The target is phosphopantetheine adenylyltransferase from Actinomycetes: MTLAVCPGSFDPLTLGHMDVIRRARAMFDEVIVAVGHNAKKTYLFSIEERVELARQALADIDAVRVEATTGLIAEFAQKQGAAAIVKGLRGGADYDAEQAMALLNRHLSGIETVFVMGDPALAHIASSFVKEIASYGGRIDDLVAPNVARALRKVNS

The starting antibody Fv, with its heavy (HC) and light (LC) chains each numbered sequentially, is: VH: QVQLQQSGPRLVRPSQTLSLTCAISGDSINTEDAKWSWIRQSPSRGLEWLGRTLYLRRWRNYYAVSVKSRITVNPDTSRNQFTLQLNSVTPEDTALYYCARRRTYLGAYLAFDYWGQGTLVTVSS VL: QSALTQPASVSGSPGQSITISCTGTSSDVGKFYGMSWYQQHPDKAPKVLLYDTYDQASGVSSRFSGSKSGNTASLTISGLQAEDQADYHCSSKLDEYDIVFGGGTKLTVL

In silico complex, binder last:
Amino acid sequence: MTLAVCPGSFDPLTLGHMDVIRRARAMFDEVIVAVGHNAKKTYLFSIEERVELARQALADIDAVRVEATTGLIAEFAQKQGAAAIVKGLRGGADYDAEQAMALLNRHLSGIETVFVMGDPALAHIASSFVKEIASYGGRIDDLVAPNVARALRKVNS
Amino acid sequence: QVQLQQSGPRLVRPSQTLSLTCAISGDSINTEDAKWSWIRQSPSRGLEWLGRTLYLRRWRNYYAVSVKSRITVNPDTSRNQFTLQLNSVTPEDTALYYCARRRTYLGAYLAFDYWGQGTLVTVSS
Amino acid sequence: QSALTQPASVSGSPGQSITISCTGTSSDVGKFYGMSWYQQHPDKAPKVLLYDTYDQASGVSSRFSGSKSGNTASLTISGLQAEDQADYHCSSKLDEYDIVFGGGTKLTVL
Repeated sequence: MTLAVCPGSFDPLTLGHMDVIRRARAMFDEVIVAVGHNAKKTYLFSIEERVELARQALADIDAVRVEATTGLIAEFAQKQGAAAIVKGLRGGADYDAEQAMALLNRHLSGIETVFVMGDPALAHIASSFVKEIASYGGRIDDLVAPNVARALRKVNS
Repeated sequence: QVQLQQSGPRLVRPSQTLSLTCAISGDSINTEDAKWSWIRQSPSRGLEWLGRTLYLRRWRNYYAVSVKSRITVNPDTSRNQFTLQLNSVTPEDTALYYCARRRTYLGAYLAFDYWGQGTLVTVSS
Repeated sequence: QSALTQPASVSGSPGQSITISCTGTSSDVGKFYGMSWYQQHPDKAPKVLLYDTYDQASGVSSRFSGSKSGNTASLTISGLQAEDQADYHCSSKLDEYDIVFGGGTKLTVL
């Protein structure tokens, strides 16, 4: 039985994130979506809201758990017995930063990071872009799951 | 357009294996956005989900805890159908058995959108 | 006993609105996952009415609507009609694997 950890802020979860998580489930028997907290970041949704939004959006994907984390993802993944951290990539600049983090996580716990290339139609969807569009009343139904779209419209009403 | 057609015996003796078949038309069993389930209905327990099979790079099976030790759900891609096998049945397994499809992809339903016609299976000696 | 509780029966007169509740037996069931609702006429298979708590399935009248408060989801049928007389079932995910159904509610149209 193999386990992957998919970390991120998910503020909020996007269709791009869901595509990466679905691809991780295709490669691994179970997935933990680890919703992280960084004290230096400002979030639109609380940690509890982000976990709830993700659980509802991912409900159609079997063997996916969503959990809040505070601290080093490498240590969380090791404690869970994960075989890998799985992340998506969007471009070259993202790769440089992600490579550095992947190597640090290997140093900390020995865990490897697997990068997946998402669907090109979904890979460009960033949470910050979605939040910006929603703040102007723009259409977001093709960027996030229905429950997330409802939450974004409520926050901006 | 999607139709689920059930077949199988209606009487099973205690301790034997209950076997049912669900044939699919209008969809492919190995489509990644569909999950194929067995659900039963009895007066005492109402609707009860038993298990499912789905194709995600390979075949995956998930079973309800209450029957996990006795159940097998088998896909058959060549016949575009899936089967239920429930071992060591008792009279408490007497129920109306349904097969059903659940959508698993974006913009679709998170619900059982197509159901078979139902097969009443009686377990008695 | 199911992790989702529904009233055994409800009744209403033609033209009225009625509401059927579905409550998780713990604070977590029904709170974190969307609710689906099914209509079942005698001797027929269930037919999906609502998915993801709020959304009508294809071909389902807007007379059927959903709502949620905490771990309780509700199905409301407005403009009650004779053909609405049926059994109604709610369903949700119990956890990352299992699906659970409520015990069902018999609706009588008077």

All structures and outcomes here are computed predictions, with nothing measured in a laboratory.

## Trial 1: HC R60I/T104L

With the starting design as the template, HC R60I/T104L is predicted to impair binding greatly. HC Arg60, in CDR-H2, forms a salt bridge with target Asp29 and a hydrogen bond to the Ala26 backbone, despite the like charge of Arg25 nearby. Isoleucine can supply neither bond. HC Thr104, in CDR-H3, only grazes target Asp60. The variant cannot be placed reliably, so the blame cannot be divided.

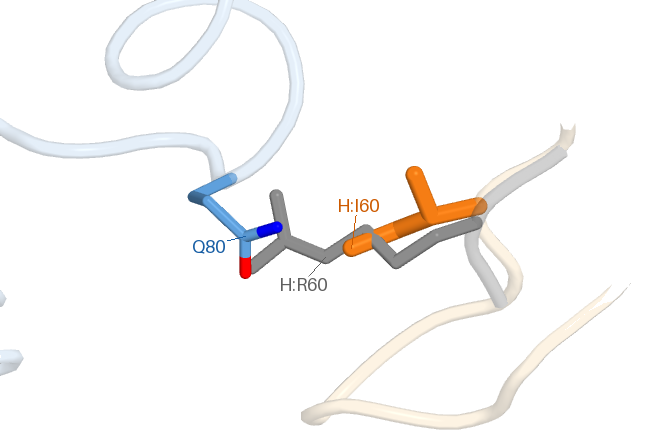
HC R60I near target Gln80, with the old binder laid onto the new pose, the old side chain gray, the new one orange and the target blue. Here and below, any dashes link polar atoms that lie close in one sampled model; some don't hold up in repeat predictions, and the text doesn't count them.

## Trial 2: LC K31N

The CDR-L1 substitution LC K31N is predicted to improve binding and is carried forward. Lysine and asparagine both bond to target Gln56 through their backbone, so the benefit may be indirect. Nearby, LC Phe32 leaves target Glu52 and Arg55, while LC Tyr33 settles against Glu52 and hydrogen-bonds to it. Asparagine may favor this arrangement of the loop.

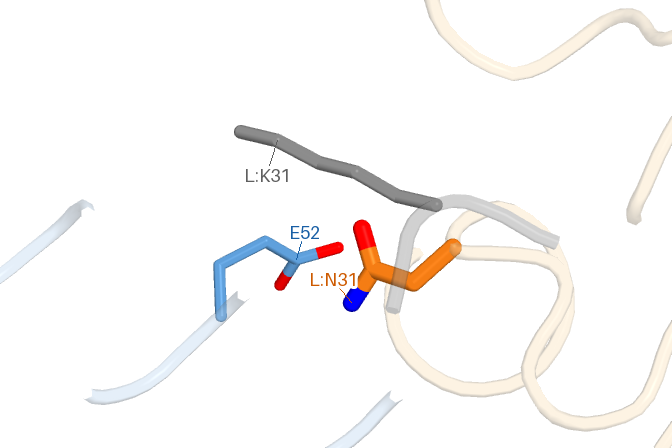
LC K31N, shown with target Glu52.

## Trial 3: LC N31K/L94G

LC N31K/L94G is predicted to impair binding severely. The restored lysine holds no lasting contact, the backbone bond to target Gln56 disappears, and LC Tyr33 leaves target Glu52. Neither leucine nor glycine at LC 94 engages the target. Glycine may add to the cost by loosening CDR-L3.

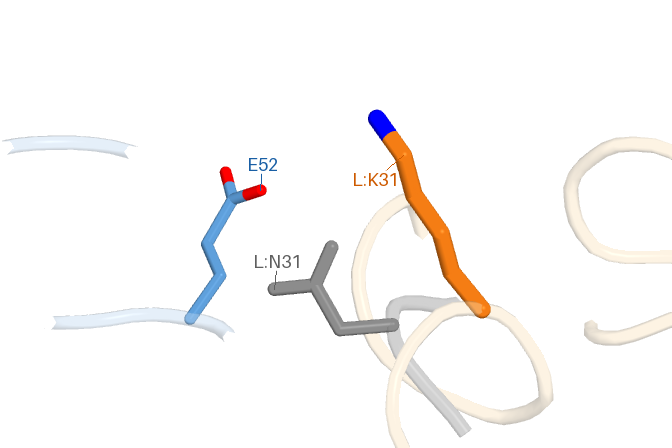
LC N31K, shown with target Glu52.

## Trial 4: HC Y105R/L106Y

Together, the CDR-H3 substitutions HC Y105R/L106Y are predicted to impair binding. In the template, HC Tyr105 hydrogen-bonds to target Asp19 and lies against Arg22, while HC Leu106 rests on target Leu15. The arginine merely brushes target Asp60, and the new tyrosine takes over the Asp19 bond and reaches Leu122. This exchange may not repay the lost packing, though neither substitution is isolated.

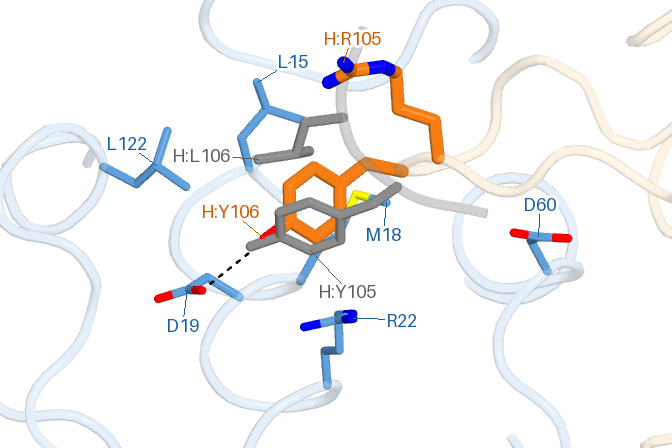
HC Y105R/L106Y among target Leu15, Met18, Asp19, Arg22, Asp60 and Leu122.

## Trial 5: HC L106Y with LC F32Y

Pairing HC L106Y with LC F32Y is predicted to impair binding. Where leucine meets target Leu15, HC Tyr106 also covers Met18 and Leu122 and bonds to Asp19. LC Tyr32 bonds to target Glu52 and the Gln56 backbone, whereas phenylalanine only skims Gln56. However, LC Asn31 and LC Tyr33 lose their own bonds to those residues, so the new contacts may displace better ones.

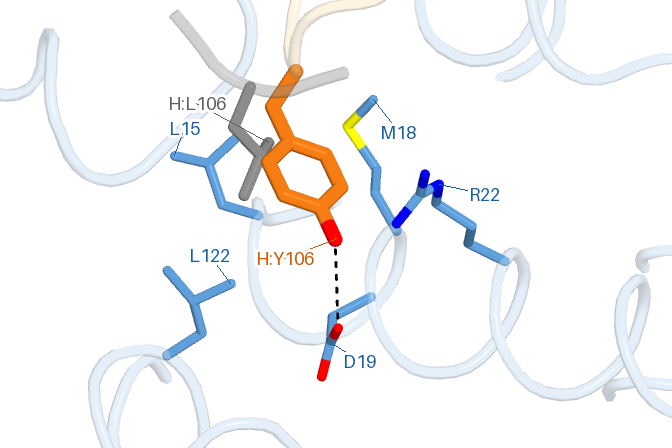
HC L106Y among target Leu15, Met18, Asp19, Arg22 and Leu122.

## Trial 6: HC T104S

On its own, HC T104S is predicted to impair binding. In this template the threonine hydrogen-bonds to target Arg22 and sits against Asp60. Serine stays against Asp60 but bonds to it in place of Arg22, and LC Tyr33 again leaves target Glu52. Threonine's extra methyl group restricts its motion and may help aim the hydroxyl at the arginine.

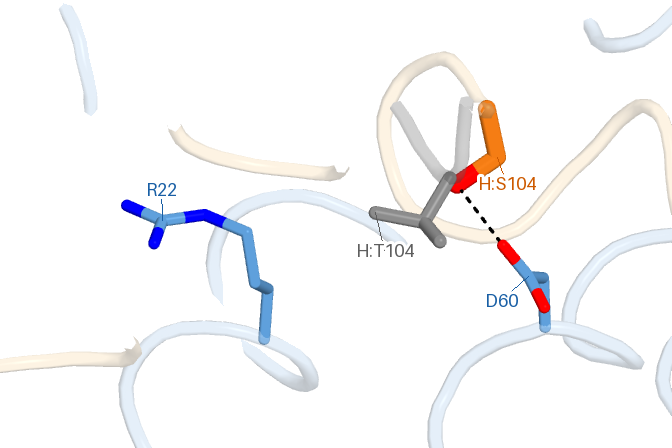
HC T104S, shown with target Arg22 and Asp60.

## Trial 7: HC R57I/T104G

The prediction for HC R57I/T104G is impaired binding. Isoleucine keeps the CDR-H2 contact with target Ala26 and removes a positive charge near Arg23. Glycine, however, loses the bond to target Arg22 and most contact with Asp60, and the salt bridge from HC Arg58 to target Asp29 also goes. A cost from losing threonine would agree with trial 6, but the effects are not separated.

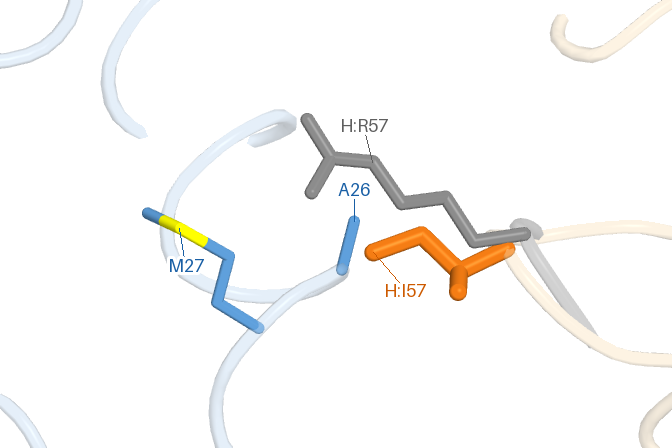
HC R57I beside target Ala26 and Met27.

## Trial 8: LC D52G/Y97N

LC D52G/Y97N is predicted to impair binding. LC Asp52, in CDR-L2, holds target Arg150 through a salt bridge and a backbone hydrogen bond, and glycine retains neither. In CDR-L3, asparagine trades the packing of LC Tyr97 on target Ala63 for a bond to that residue's backbone. Lost charge pairing, lost aromatic surface and the departure of LC Tyr33 from target Glu52 could all contribute.

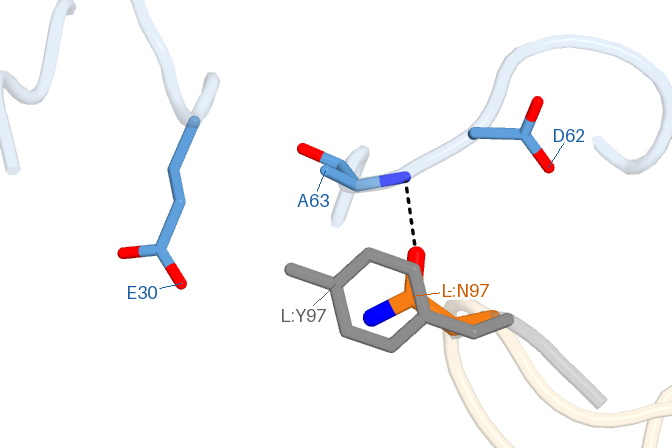
LC Y97N near target Glu30, Asp62 and Ala63.

## Trial 9: HC A108S

HC A108S is predicted to leave binding essentially unchanged. Neither residue makes a lasting target contact from this CDR-H3 position, which may explain why a hydroxyl is tolerated. LC Tyr97 gains a hydrogen bond to target Glu30 without evident benefit, and the template keeps alanine.

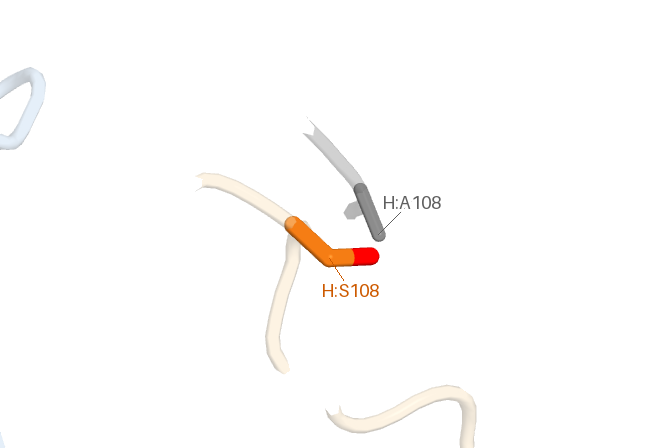
HC A108S, with no target residue close enough to draw.

## Trial 10: HC T31N/R57G

The combination HC T31N/R57G is predicted to improve binding, and both substitutions enter the template. HC position 31, in CDR-H1, has no stable target contact before or after. Glycine gives up most of the packing of HC Arg57 on target Ala26 but removes its charge from near Arg23. Elsewhere, HC Arg60 gains a bond to the target Arg25 backbone, and HC Tyr105 reaches target Met18. Relief of repulsion is plausible, although removing the same charge does not rescue trial 7, and neither substitution can be credited alone.

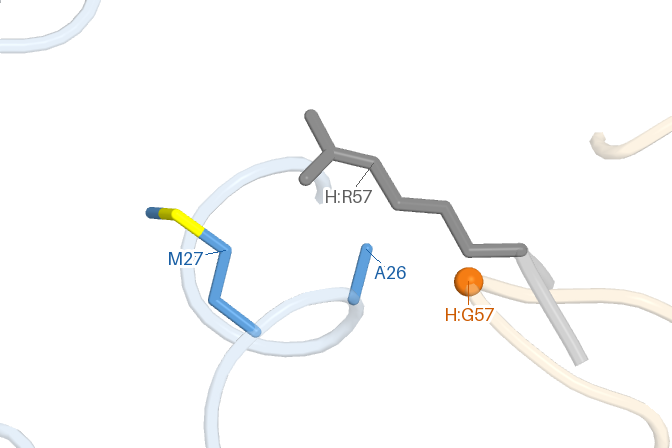
HC R57G beside target Ala26 and Met27.

## Trial 11: HC L106N

Introducing HC L106N is predicted to impair binding. The leucine nestles against target Leu15 and Leu122, whereas asparagine makes only glancing contact with Met18 and Leu122. Its neighbor HC Tyr105 also loses target Met18. A polar amide probably suits this hydrophobic patch poorly, since burial would cost it bonds to water.

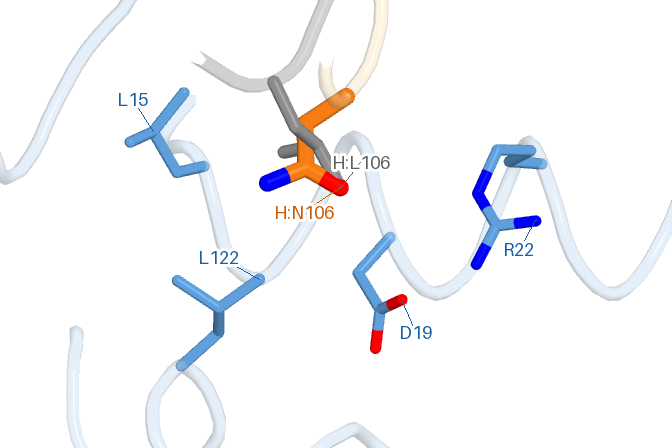
HC L106N among target Leu15, Asp19, Arg22 and Leu122.

## Trial 12: HC D33F/Y105R

HC D33F/Y105R is predicted to improve binding and gives the next template. In CDR-H1, HC Asp33 scarcely reaches target Arg22, but phenylalanine packs against it, and aromatic rings generally pair well with arginine's flat, charged end. Meanwhile, the packing of HC Tyr105 on target Met18 and Arg22 is lost, and its replacement finds no lasting partner. Phenylalanine may take over the tyrosine's role, which would fit the different outcome with HC Y105R in trial 4, but neither substitution is tested alone.

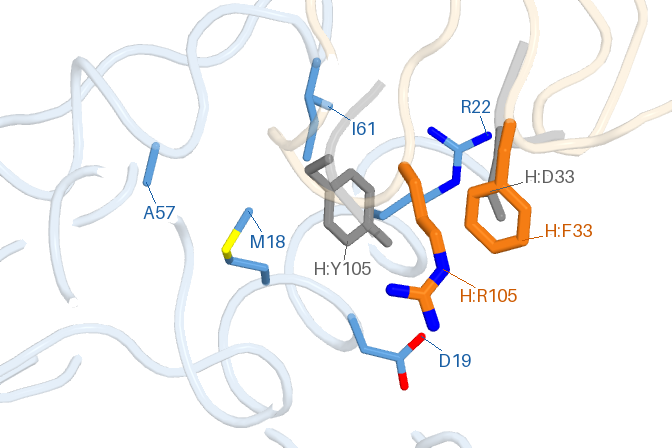
HC D33F/Y105R, shown with target Met18, Asp19, Arg22, Ala57 and Ile61.

## Trial 13: LC N31K

The lone reversion LC N31K is predicted to impair binding. As in trial 3, the backbone bond to target Gln56 is lost and LC Tyr33 parts from target Glu52. The salt bridge between HC Arg60 and target Asp29 breaks too. This supports the inference that asparagine helps position CDR-L1.

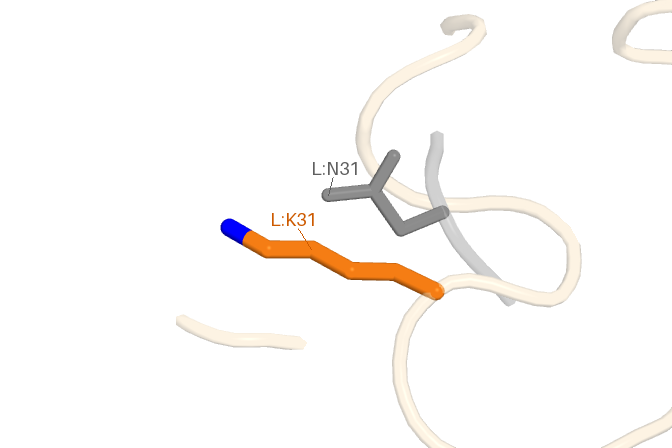
LC N31K, with no target residue near enough to show.

## Trial 14: LC Y33D/E96G

With LC Y33D/E96G, binding is predicted to be impaired. LC Tyr33 bonds to target Glu52 and spreads across Glu52, Arg55 and Gln56. Aspartate instead forms a salt bridge with target Arg150 and a backbone bond to Gln56, while LC Asp55 loses its own bridge to that arginine. Glycine removes the faint contacts of LC Glu96 around target Ala63. The pair seems to sacrifice packing merely to swap one salt bridge for another.

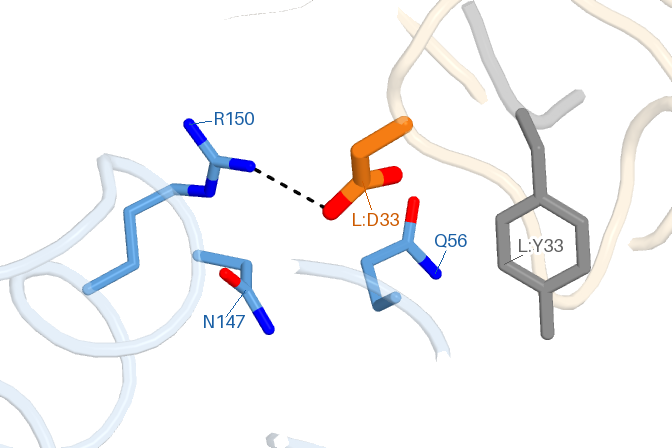
LC Y33D near target Gln56, Asn147 and Arg150, with the old binder laid onto the new pose.

## What the target favors

The best design carries HC T31N/D33F/R57G/Y105R and LC K31N. Its interface is confidently modelled, and it is predicted to bind far better than the start: VH: QVQLQQSGPRLVRPSQTLSLTCAISGDSINNEFAKWSWIRQSPSRGLEWLGRTLYLGRWRNYYAVSVKSRITVNPDTSRNQFTLQLNSVTPEDTALYYCARRRTRLGAYLAFDYWGQGTLVTVSS VL: QSALTQPASVSGSPGQSITISCTGTSSDVGNFYGMSWYQQHPDKAPKVLLYDTYDQASGVSSRFSGSKSGNTASLTISGLQAEDQADYHCSSKLDEYDIVFGGGTKLTVL

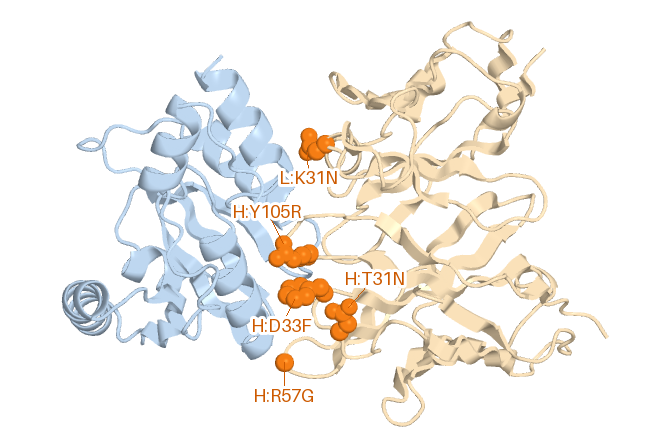
The final complex, with the target pale blue, the binder pale orange and side chains that differ from the start as orange spheres.

The predictions favor complementary charges at specific sites. HC Lys35, HC Arg52 and HC Arg102 meet the target's acidic Asp60 and Asp62, while HC Arg58 and HC Arg60 meet target Asp29. LC Asp52 and LC Asp55 pair with target Arg150.

Around these, they favor aromatic and hydrophobic packing: HC Phe33 on target Arg22, HC Leu56 along target Arg22, Arg25 and Ala26, HC Leu106 near target Met18, and LC Tyr97 on target Ala63. Threonine is preferred to serine at HC 104, beside target Asp60. Asparagine is preferred to lysine at LC 31, apparently supporting the bond from LC Tyr33 to target Glu52, which many of the poorer variants lose.

The predictions disfavor a small polar residue at HC 106, and neither combination with tyrosine there helps. They also disfavor the combinations that remove HC Arg60, LC Asp52 or LC Tyr33 and, more tentatively, positive charge near target Arg23. A new contact offers little predicted benefit when it displaces a well-placed one.